Mutating a minibinder against a bacterial AMMECR1 domain-containing protein

The target is an AMMECR1 domain-containing protein from bacteria: MIEAEDQRRLLALARRALEARGRRHPPPEPARGGALDTPSNAFVTIHNQGELRGCLGRLDTEAPLGDTIAQLAASVSDSDPRFFPVSLRELARIDIEISVLTPEREIQSIEEIELGRHGVIVERGVSKGLLLPQVATEQRWDRHAFVSHACLKAWLPHDAWRHGARLFVFEAQVFGEIAFAGKTTPAASS

The starting binder is: RLRRLSRSFRRLLRRFRRFRRFRRKGKEMFELTAEDGSSIVISANARVDIVPDPDNPGFYKAFLYEPPTIDENGNKLFNPYPLVFTFKR

Computed backbone of the complex, before any changes:
């Protein structure tokens, strides 16, 4: 669980890295301390006025979380093939969201998956795929559908979980600039 | 020439008003334009799964998955969301 101060530090670092990449400036100085020193699987998502604009993550890295986030924030603007590169003019409309994953835990049955809480990883040999918890909720999938799509994400047959693939669950802690910019978050006011 | 694409990808292309091929960072890409003028960009290598949309009778959902991106340092960068597109027939 990443505490609020480290969340702010990670978001500030991501913003500096994104801006530096867009302006072709040197990347920011490394940031250290607390949660920033610990390797974690992580994703950086950017939105433009509420619309998904890019999302990239790193898995299985030994780099400190701070370094991972800075690298992802720099890359997300121009290295997600689903989107054209973010222009310099567009940067002012971009907001940043960070997802930090718990260590994965291997499971033996899809019944162990808690929809809405757990993300899933499917792995067989060198093939690996991951879906975040909210994907199942957004698509209103049951466990079978969720795992089948995770298999497809891993470039495996949709039923690979029945045929030698390993399954893992994880949770994600999500925090973003919008939440810190005074969006209508009841906890901040109450 | 379309015959180098997967069967599911070719089925997807037929559901769009038009498409445009282009290259980006050495990858063959498609910009797909729907009847309403909206568009999406996908790799020729995207994995495509098409199912009926249970919330919109007569409509379909396409789930598109991209392989991991390799950055300039050789690191795999993952995307944890499907790209989802809803279309008619």
């Amino acid at each position: 669980m990443i505490e609020a101060e480290d969340q702010r530090r990670l978001l500030a670092l991501a913003r500096r890295a994104l801006e530096a990449r867009g302006r072709r400036h040197p990347p920011p100085e490394p940031a250290r301390g607390g949660a920033l020193d610990t390797p974690s699987n992580a994703f950086v998502t950017i939105h433009n006025q509420g619309e998904l604009r890019g999302c990239l993550g790193r898995l299985d890295t030994e780099a400190p979380l701070g370094d991972t986030i800075a690298q992802l924030a720099a890359s997300v603007s121009d290295s997600d093939p689903r989107f054209f590169p973010v222009s310099l003019r567009e940067l002012a409309r971009i907001d940043i969201e960070i997802s930090v994953l718990t260590p994965e835990r291997e499971i033996q049955s899809i019944e162990e998956i808690e929809l809405g809480r757990h993300g899933v990883i499917v792995e067989r040999g060198v093939s690996k795929g991951l879906l975040l918890p909210q994907v199942a909720t957004e698509q209103r999938w049951d466990r079978h559908a969720f795992v089948s799509h995770a298999c497809l994400k891993a470039w495996l047959p949709h039923d690979a979980w029945r045929h030698g693939a390993r399954l893992f669950v994880f949770e994600a802690q999500v925090f973003g600039e919008i939440a810190f910019a005074g969006k209508t978050t009841p906890a901040a006011s109450s | 020439r379309l015959r180098r694409l997967s069967r599911s990808f070719r089925r997807l292309l037929r559901r769009f008003r038009r498409f445009r091929r282009f290259r980006r960072k050495g990858k063959e890409m498609f910009e797909l334009t729907a009847e309403d003028g909206s568009s999406i960009v996908i790799s020729a290598n995207a994995r495509v799964d098409i199912v009926p949309d249970p919330d919109n009778p007569g409509f379909y959902k396409a789930f598109l998955y991209e392989p991991p991106t390799i950055d300039e340092n050789g690191n795999k960068l993952f995307n944890p969301y499907p790209l989802v597109f809803t279309f008619k027939r």

All structures and effects on binding described here are computed predictions, not laboratory measurements.

The first mutant, N45K/L77M/Y81Q, is predicted to be damaging relative to the starting baseline. Binder loop residue Y81 lies against target C55, L132, Q134 and V135 and hydrogen-bonds to Q134; glutamine trades all this for a backbone hydrogen bond to target R82. Losing the ring may outweigh binder M77's added reach to target L72.

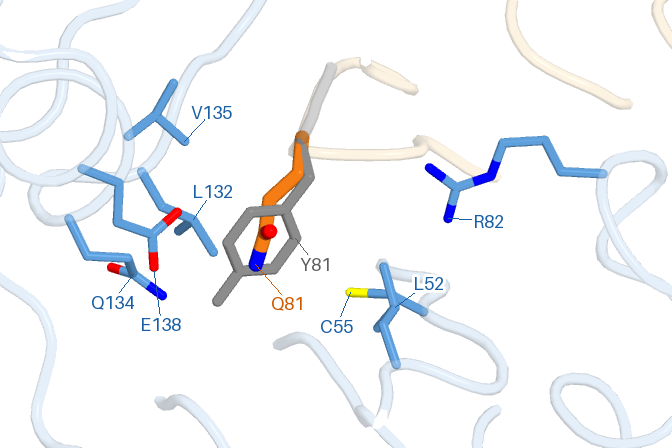
Y81Q, with the old side chain gray, the new one orange and target residues, including C55, L132 and Q134, blue. The close-ups each come from a single predicted structure, whose polar contacts are dashed; the text follows the consensus of the predictions, so the two can differ.

R47A/D49E/Y65R/E72R is predicted to be severely damaging, and the mutant cannot be reliably placed on the target. In the baseline, binder strand residue Y65 rests on target H149, L152 and K153, while binder R47 meets target W155. Arginine at 65 would bring positive charge near that lysine, one plausible cause.

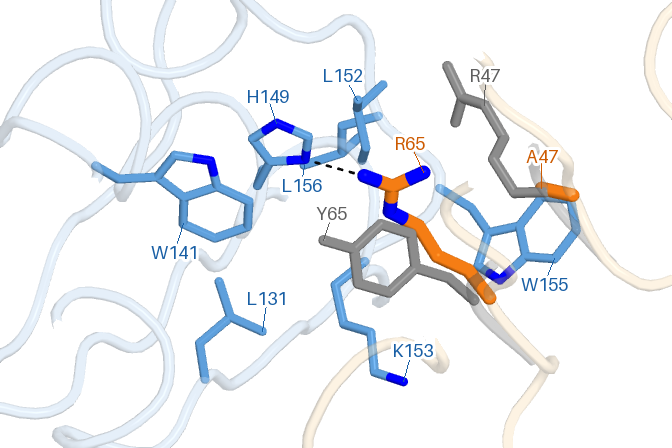
Y65R and R47A near target H149, L152, K153 and W155.

F78I/N79T is predicted to be tolerated, with essentially no change, so the baseline stays. Like phenylalanine, isoleucine contacts target F43 and L59 and pairs its backbone with target G57, suggesting that this strand position needs no aromatic ring. In the following loop, threonine gives up hydrogen bonds to target C55 and R82 and leans against R82 instead.

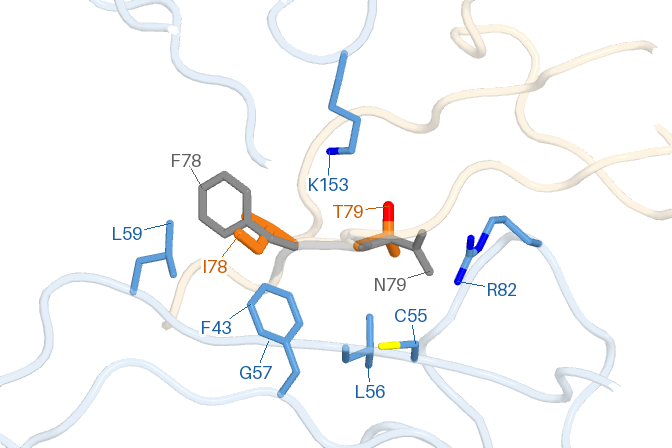
F78I and N79T with target F43, G57, L59 and R82.

The prediction for R24K/E66D/D71S/E72Y is damaging, with no dependable bound structure. Binder E66 originally lies against target R82, and binder D71 hydrogen-bonds to target Q71. The shorter replacements might fall short of these partners.

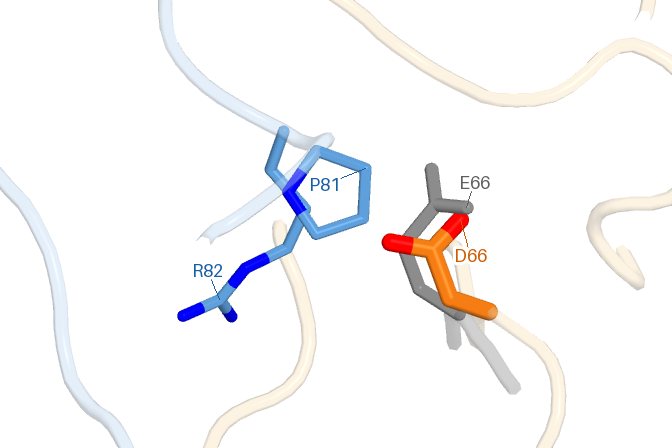
E66D beside target P81 and R82.

R47H/E72A/P80R comes out as strongly damaging in the prediction, and its binding geometry is uncertain. Binder loop residue P80 normally nestles among target F43, C55 and L132. A long, charged arginine seems ill suited to that nonpolar patch, though its effect is not isolated.

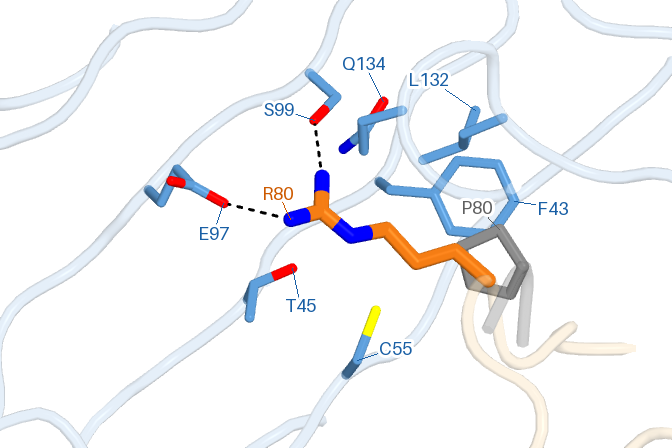
P80R among target F43, C55 and L132.

F63E/P67L/V84P is also predicted to be very damaging, leaving no trustworthy placement. Binder F63 lies across target Q139, W141 and H149, where glutamate would substitute charge for aromatic packing. Proline at binder position 84 could also disturb its strand by removing a backbone hydrogen-bond donor.

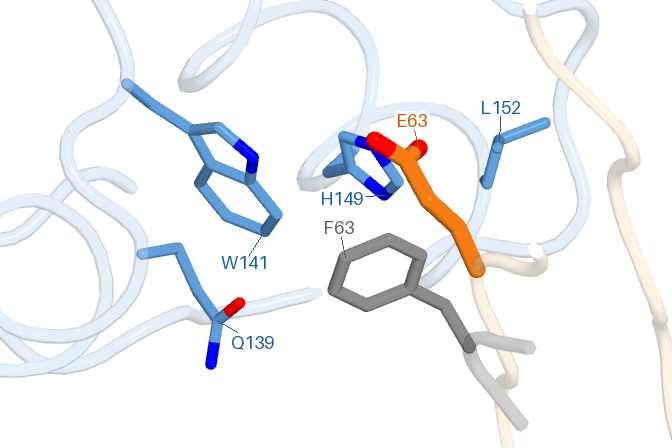
F63E laid onto the baseline's pose, near target Q139, W141 and H149.

For D49A/Y65K, the computed effect is again severely damaging, without a reliable complex. Both original binder residues touch target L152, and the tyrosine also hydrogen-bonds to target H149. Both mutants with a positive charge at 65 thus fare badly, which suggests a preference for tyrosine, although neither changes it alone.

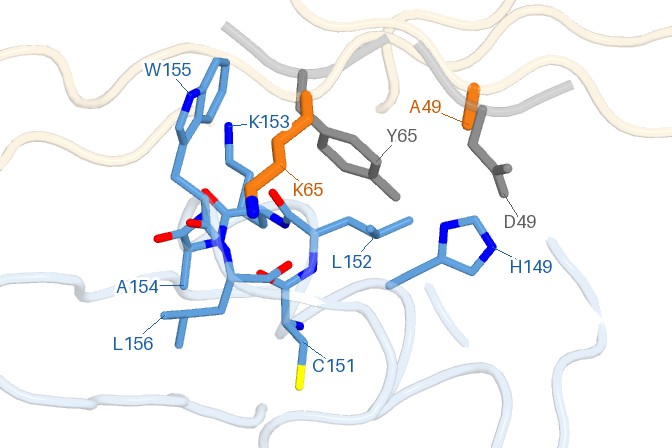
Y65K and D49A laid onto the baseline's pose, near target H149, L152 and K153.

R47Q/D49E/T69V/L83Q is predicted to be advantageous and becomes the baseline. All these mutations lie in strands. Binder Q47 exchanges arginine's contacts with target W155 and L156 for L152, while the longer E49 reaches target H149 as well as L152. Binder V69 and Q83 settle against target P81 and R82, respectively, which their predecessors only graze. Closer packing may explain the gain, but no single mutation can claim it.

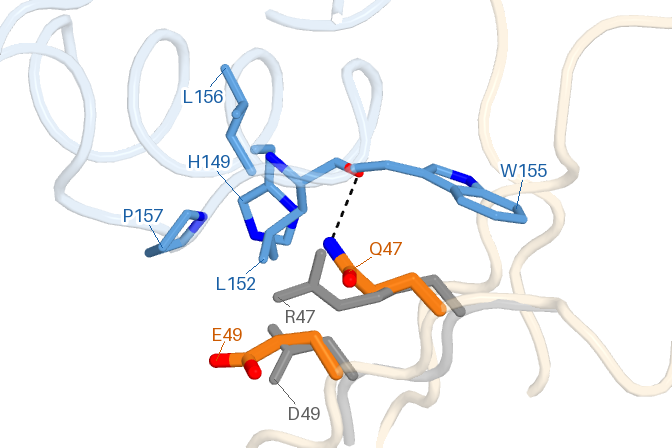
R47Q and D49E beside target H149, L152 and W155.

V41L/N79T/V84T is advantageous in the prediction too, and is carried forward. Where valine now only skims the surface, the larger leucine extends from its strand onto target R82, F83 and F84. Binder T79 again lies against target R82, and binder T84 remains peripheral. Since N79T belonged to a neutral pair earlier, leucine's nonpolar packing is an attractive but unproven explanation.

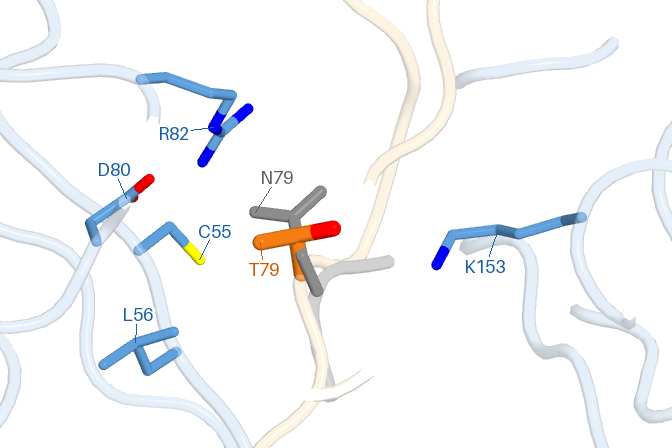
N79T with target C55, R82 and K153.

Against this baseline, R20G/E31D/P67Y/L77T is predicted to be highly damaging, with no convincing bound arrangement. Binder P67 had rested on target W155, and binder L77 on target L56. Replacing proline may loosen its loop, while threonine offers less nonpolar surface than leucine.

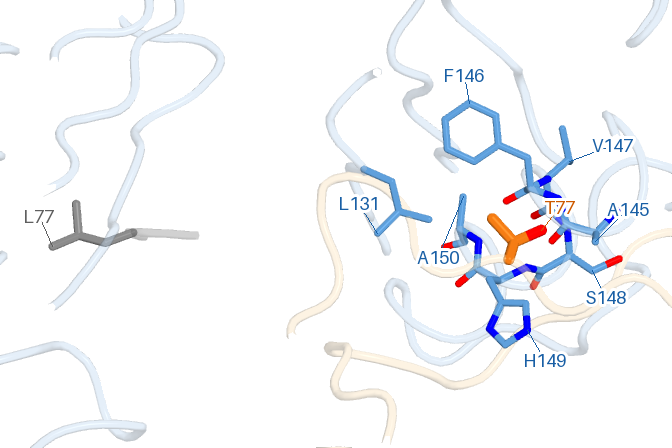
L77T laid onto the baseline's pose, with target L131, F146 and H149 among the residues drawn.

F22M/Q47A/D55S/F63Y has a damaging predicted effect. Binder A47 and Y63 keep their predecessors' partners, and M22 gains contact with target F84. Serine, however, cannot keep the salt bridge from binder loop residue D55 to target R140, and binder R24 slips off target P85. Either loss could contribute.

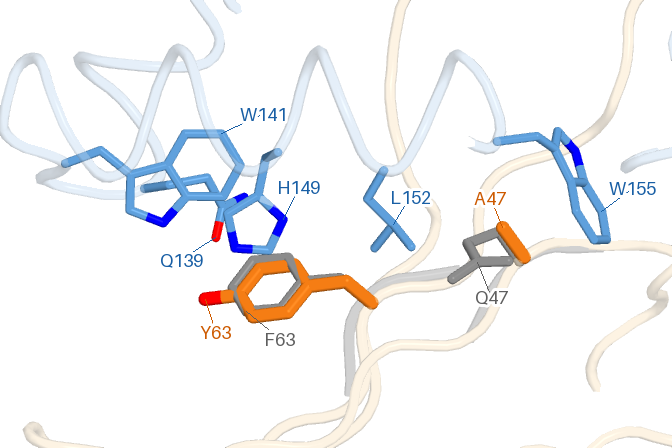
F63Y and Q47A near target Q139, W141, H149, L152 and W155.

R20L/Q47M is likewise expected to be damaging. Methionine touches target L152 and W155 just as glutamine does in the current baseline, while position 20 loses a glancing contact with target F84. Nearby, binder R24 loses its hold on target D78, F83 and P85, so the cost may be indirect.

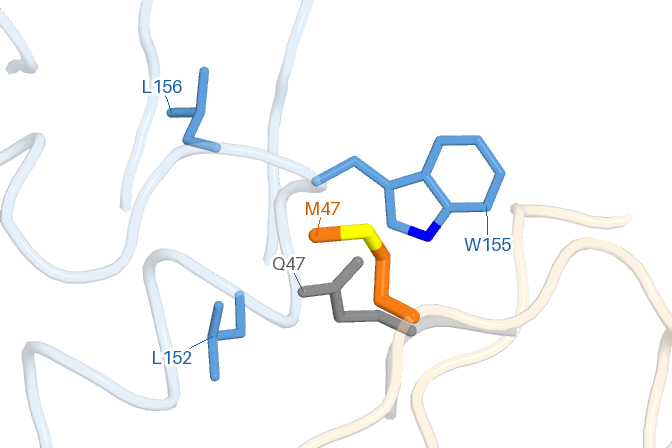
Q47M beside target L152, W155 and L156.

L2F/L77I is predicted to be severely damaging. Binder position 2 has no persistent target contact either way, and isoleucine at 77 still meets target L56. Binder R24 loses some interactions while others appear elsewhere, but the contacts do not explain so large a drop.

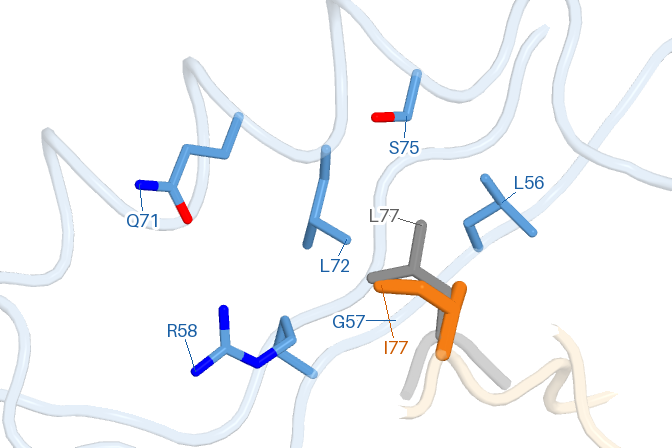
L77I near target L56, G57 and R58.

A strongly damaging result is also predicted for R24Y/E66Q. Tyrosine stays against target P85 but loses arginine's hydrogen bonds to the backbone of target D78 and F83. Binder Q66 keeps its contacts with target P81 and R82, yet lacks a negative charge to complement that arginine. Preserved packing apparently cannot compensate for these polar changes.

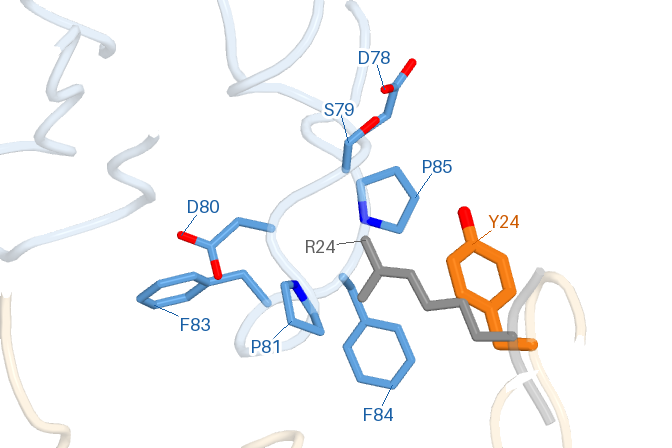
R24Y with target D78, F83 and P85.

E31L/K61R/E72Q is computed to be damaging. Binder K61's hydrogen bond to target Q139 fades to a faint contact with arginine, and neutral glutamine at loop position 72 forfeits a salt bridge to target R21. Binder L31, like glutamate before it, only brushes target F84, so probably offers little in return.

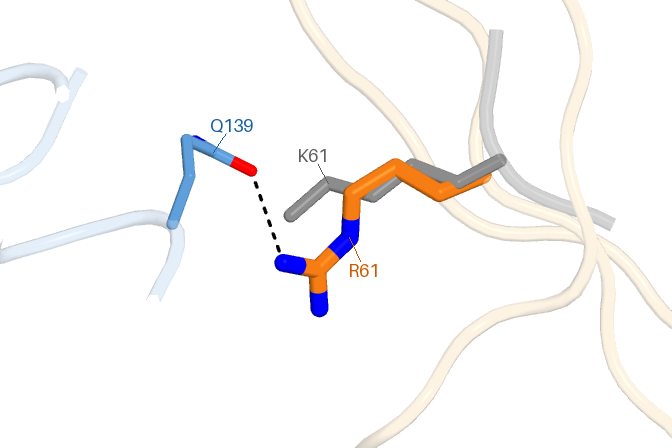
K61R beside target Q139.

M29Q/F78I is predicted to be advantageous, and both mutations are kept. On its strand, binder Q29 retains methionine's contact with target P81 and adds a hydrogen bond to that residue's backbone. Binder I78 preserves the contacts with target F43 and L59 and the pairing with G57, against which it now also packs. F78I appeared in the earlier neutral pair, which hints that glutamine contributes, although the surrounding sequence has changed.

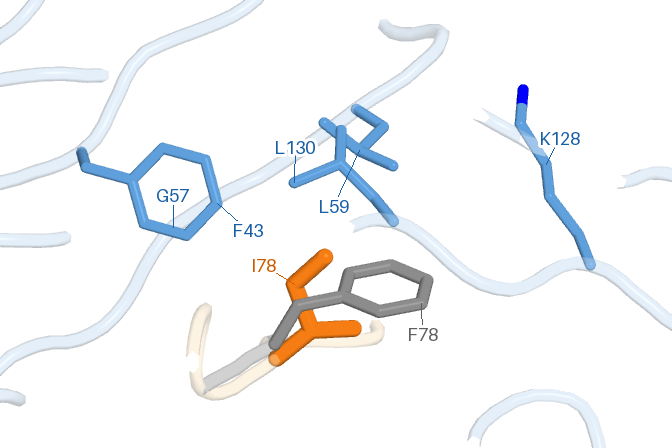
F78I among target F43, G57 and L59.

This mutant is the best design overall, with a confidently modelled interface and far better predicted binding than the start. It carries M29Q/V41L/R47Q/D49E/T69V/F78I/N79T/L83Q/V84T, giving the sequence: RLRRLSRSFRRLLRRFRRFRRFRRKGKEQFELTAEDGSSILISANAQVEIVPDPDNPGFYKAFLYEPPVIDENGNKLITPYPQTFTFKR

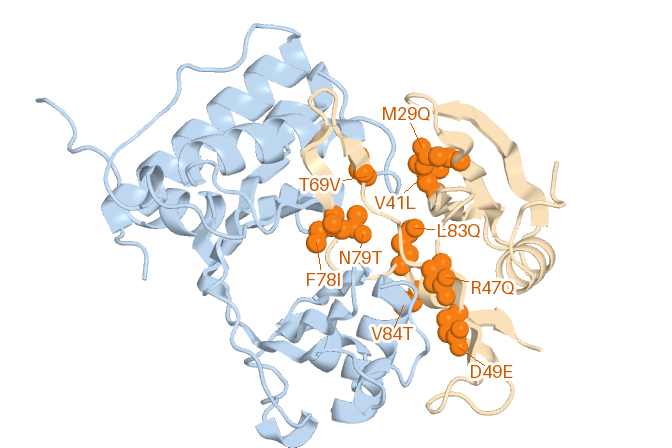
The whole final complex, with the target pale blue, the binder pale orange and side chains that differ from the start as orange spheres.

The predictions favor a binder whose segment from 77 to 81 pairs with the backbone of target G57 and covers the nonpolar surface around it. That means leucine at 77 for target L56, isoleucine or phenylalanine at 78 for target F43 and L59, and proline at 80 and tyrosine at 81 for target C55 and L132. They also favor keeping the binder's aromatic F63 and Y65 around target H149.

Along target D78 to P85, the preferred designs combine packing from binder L41, V69 and Q83 with hydrogen bonds from binder R24 and Q29 to the target backbone. They retain acidic binder D55 and E72 opposite target R140 and R21, and binder K61 beside target Q139.

Because the mutations come in groups, the warnings for individual positions are inferences. The predictions argue against putting charge at binder positions 63, 65 or 80, replacing the loop proline at 67, or removing the salt bridges, and they suggest caution even over conservative substitutions for binder L77.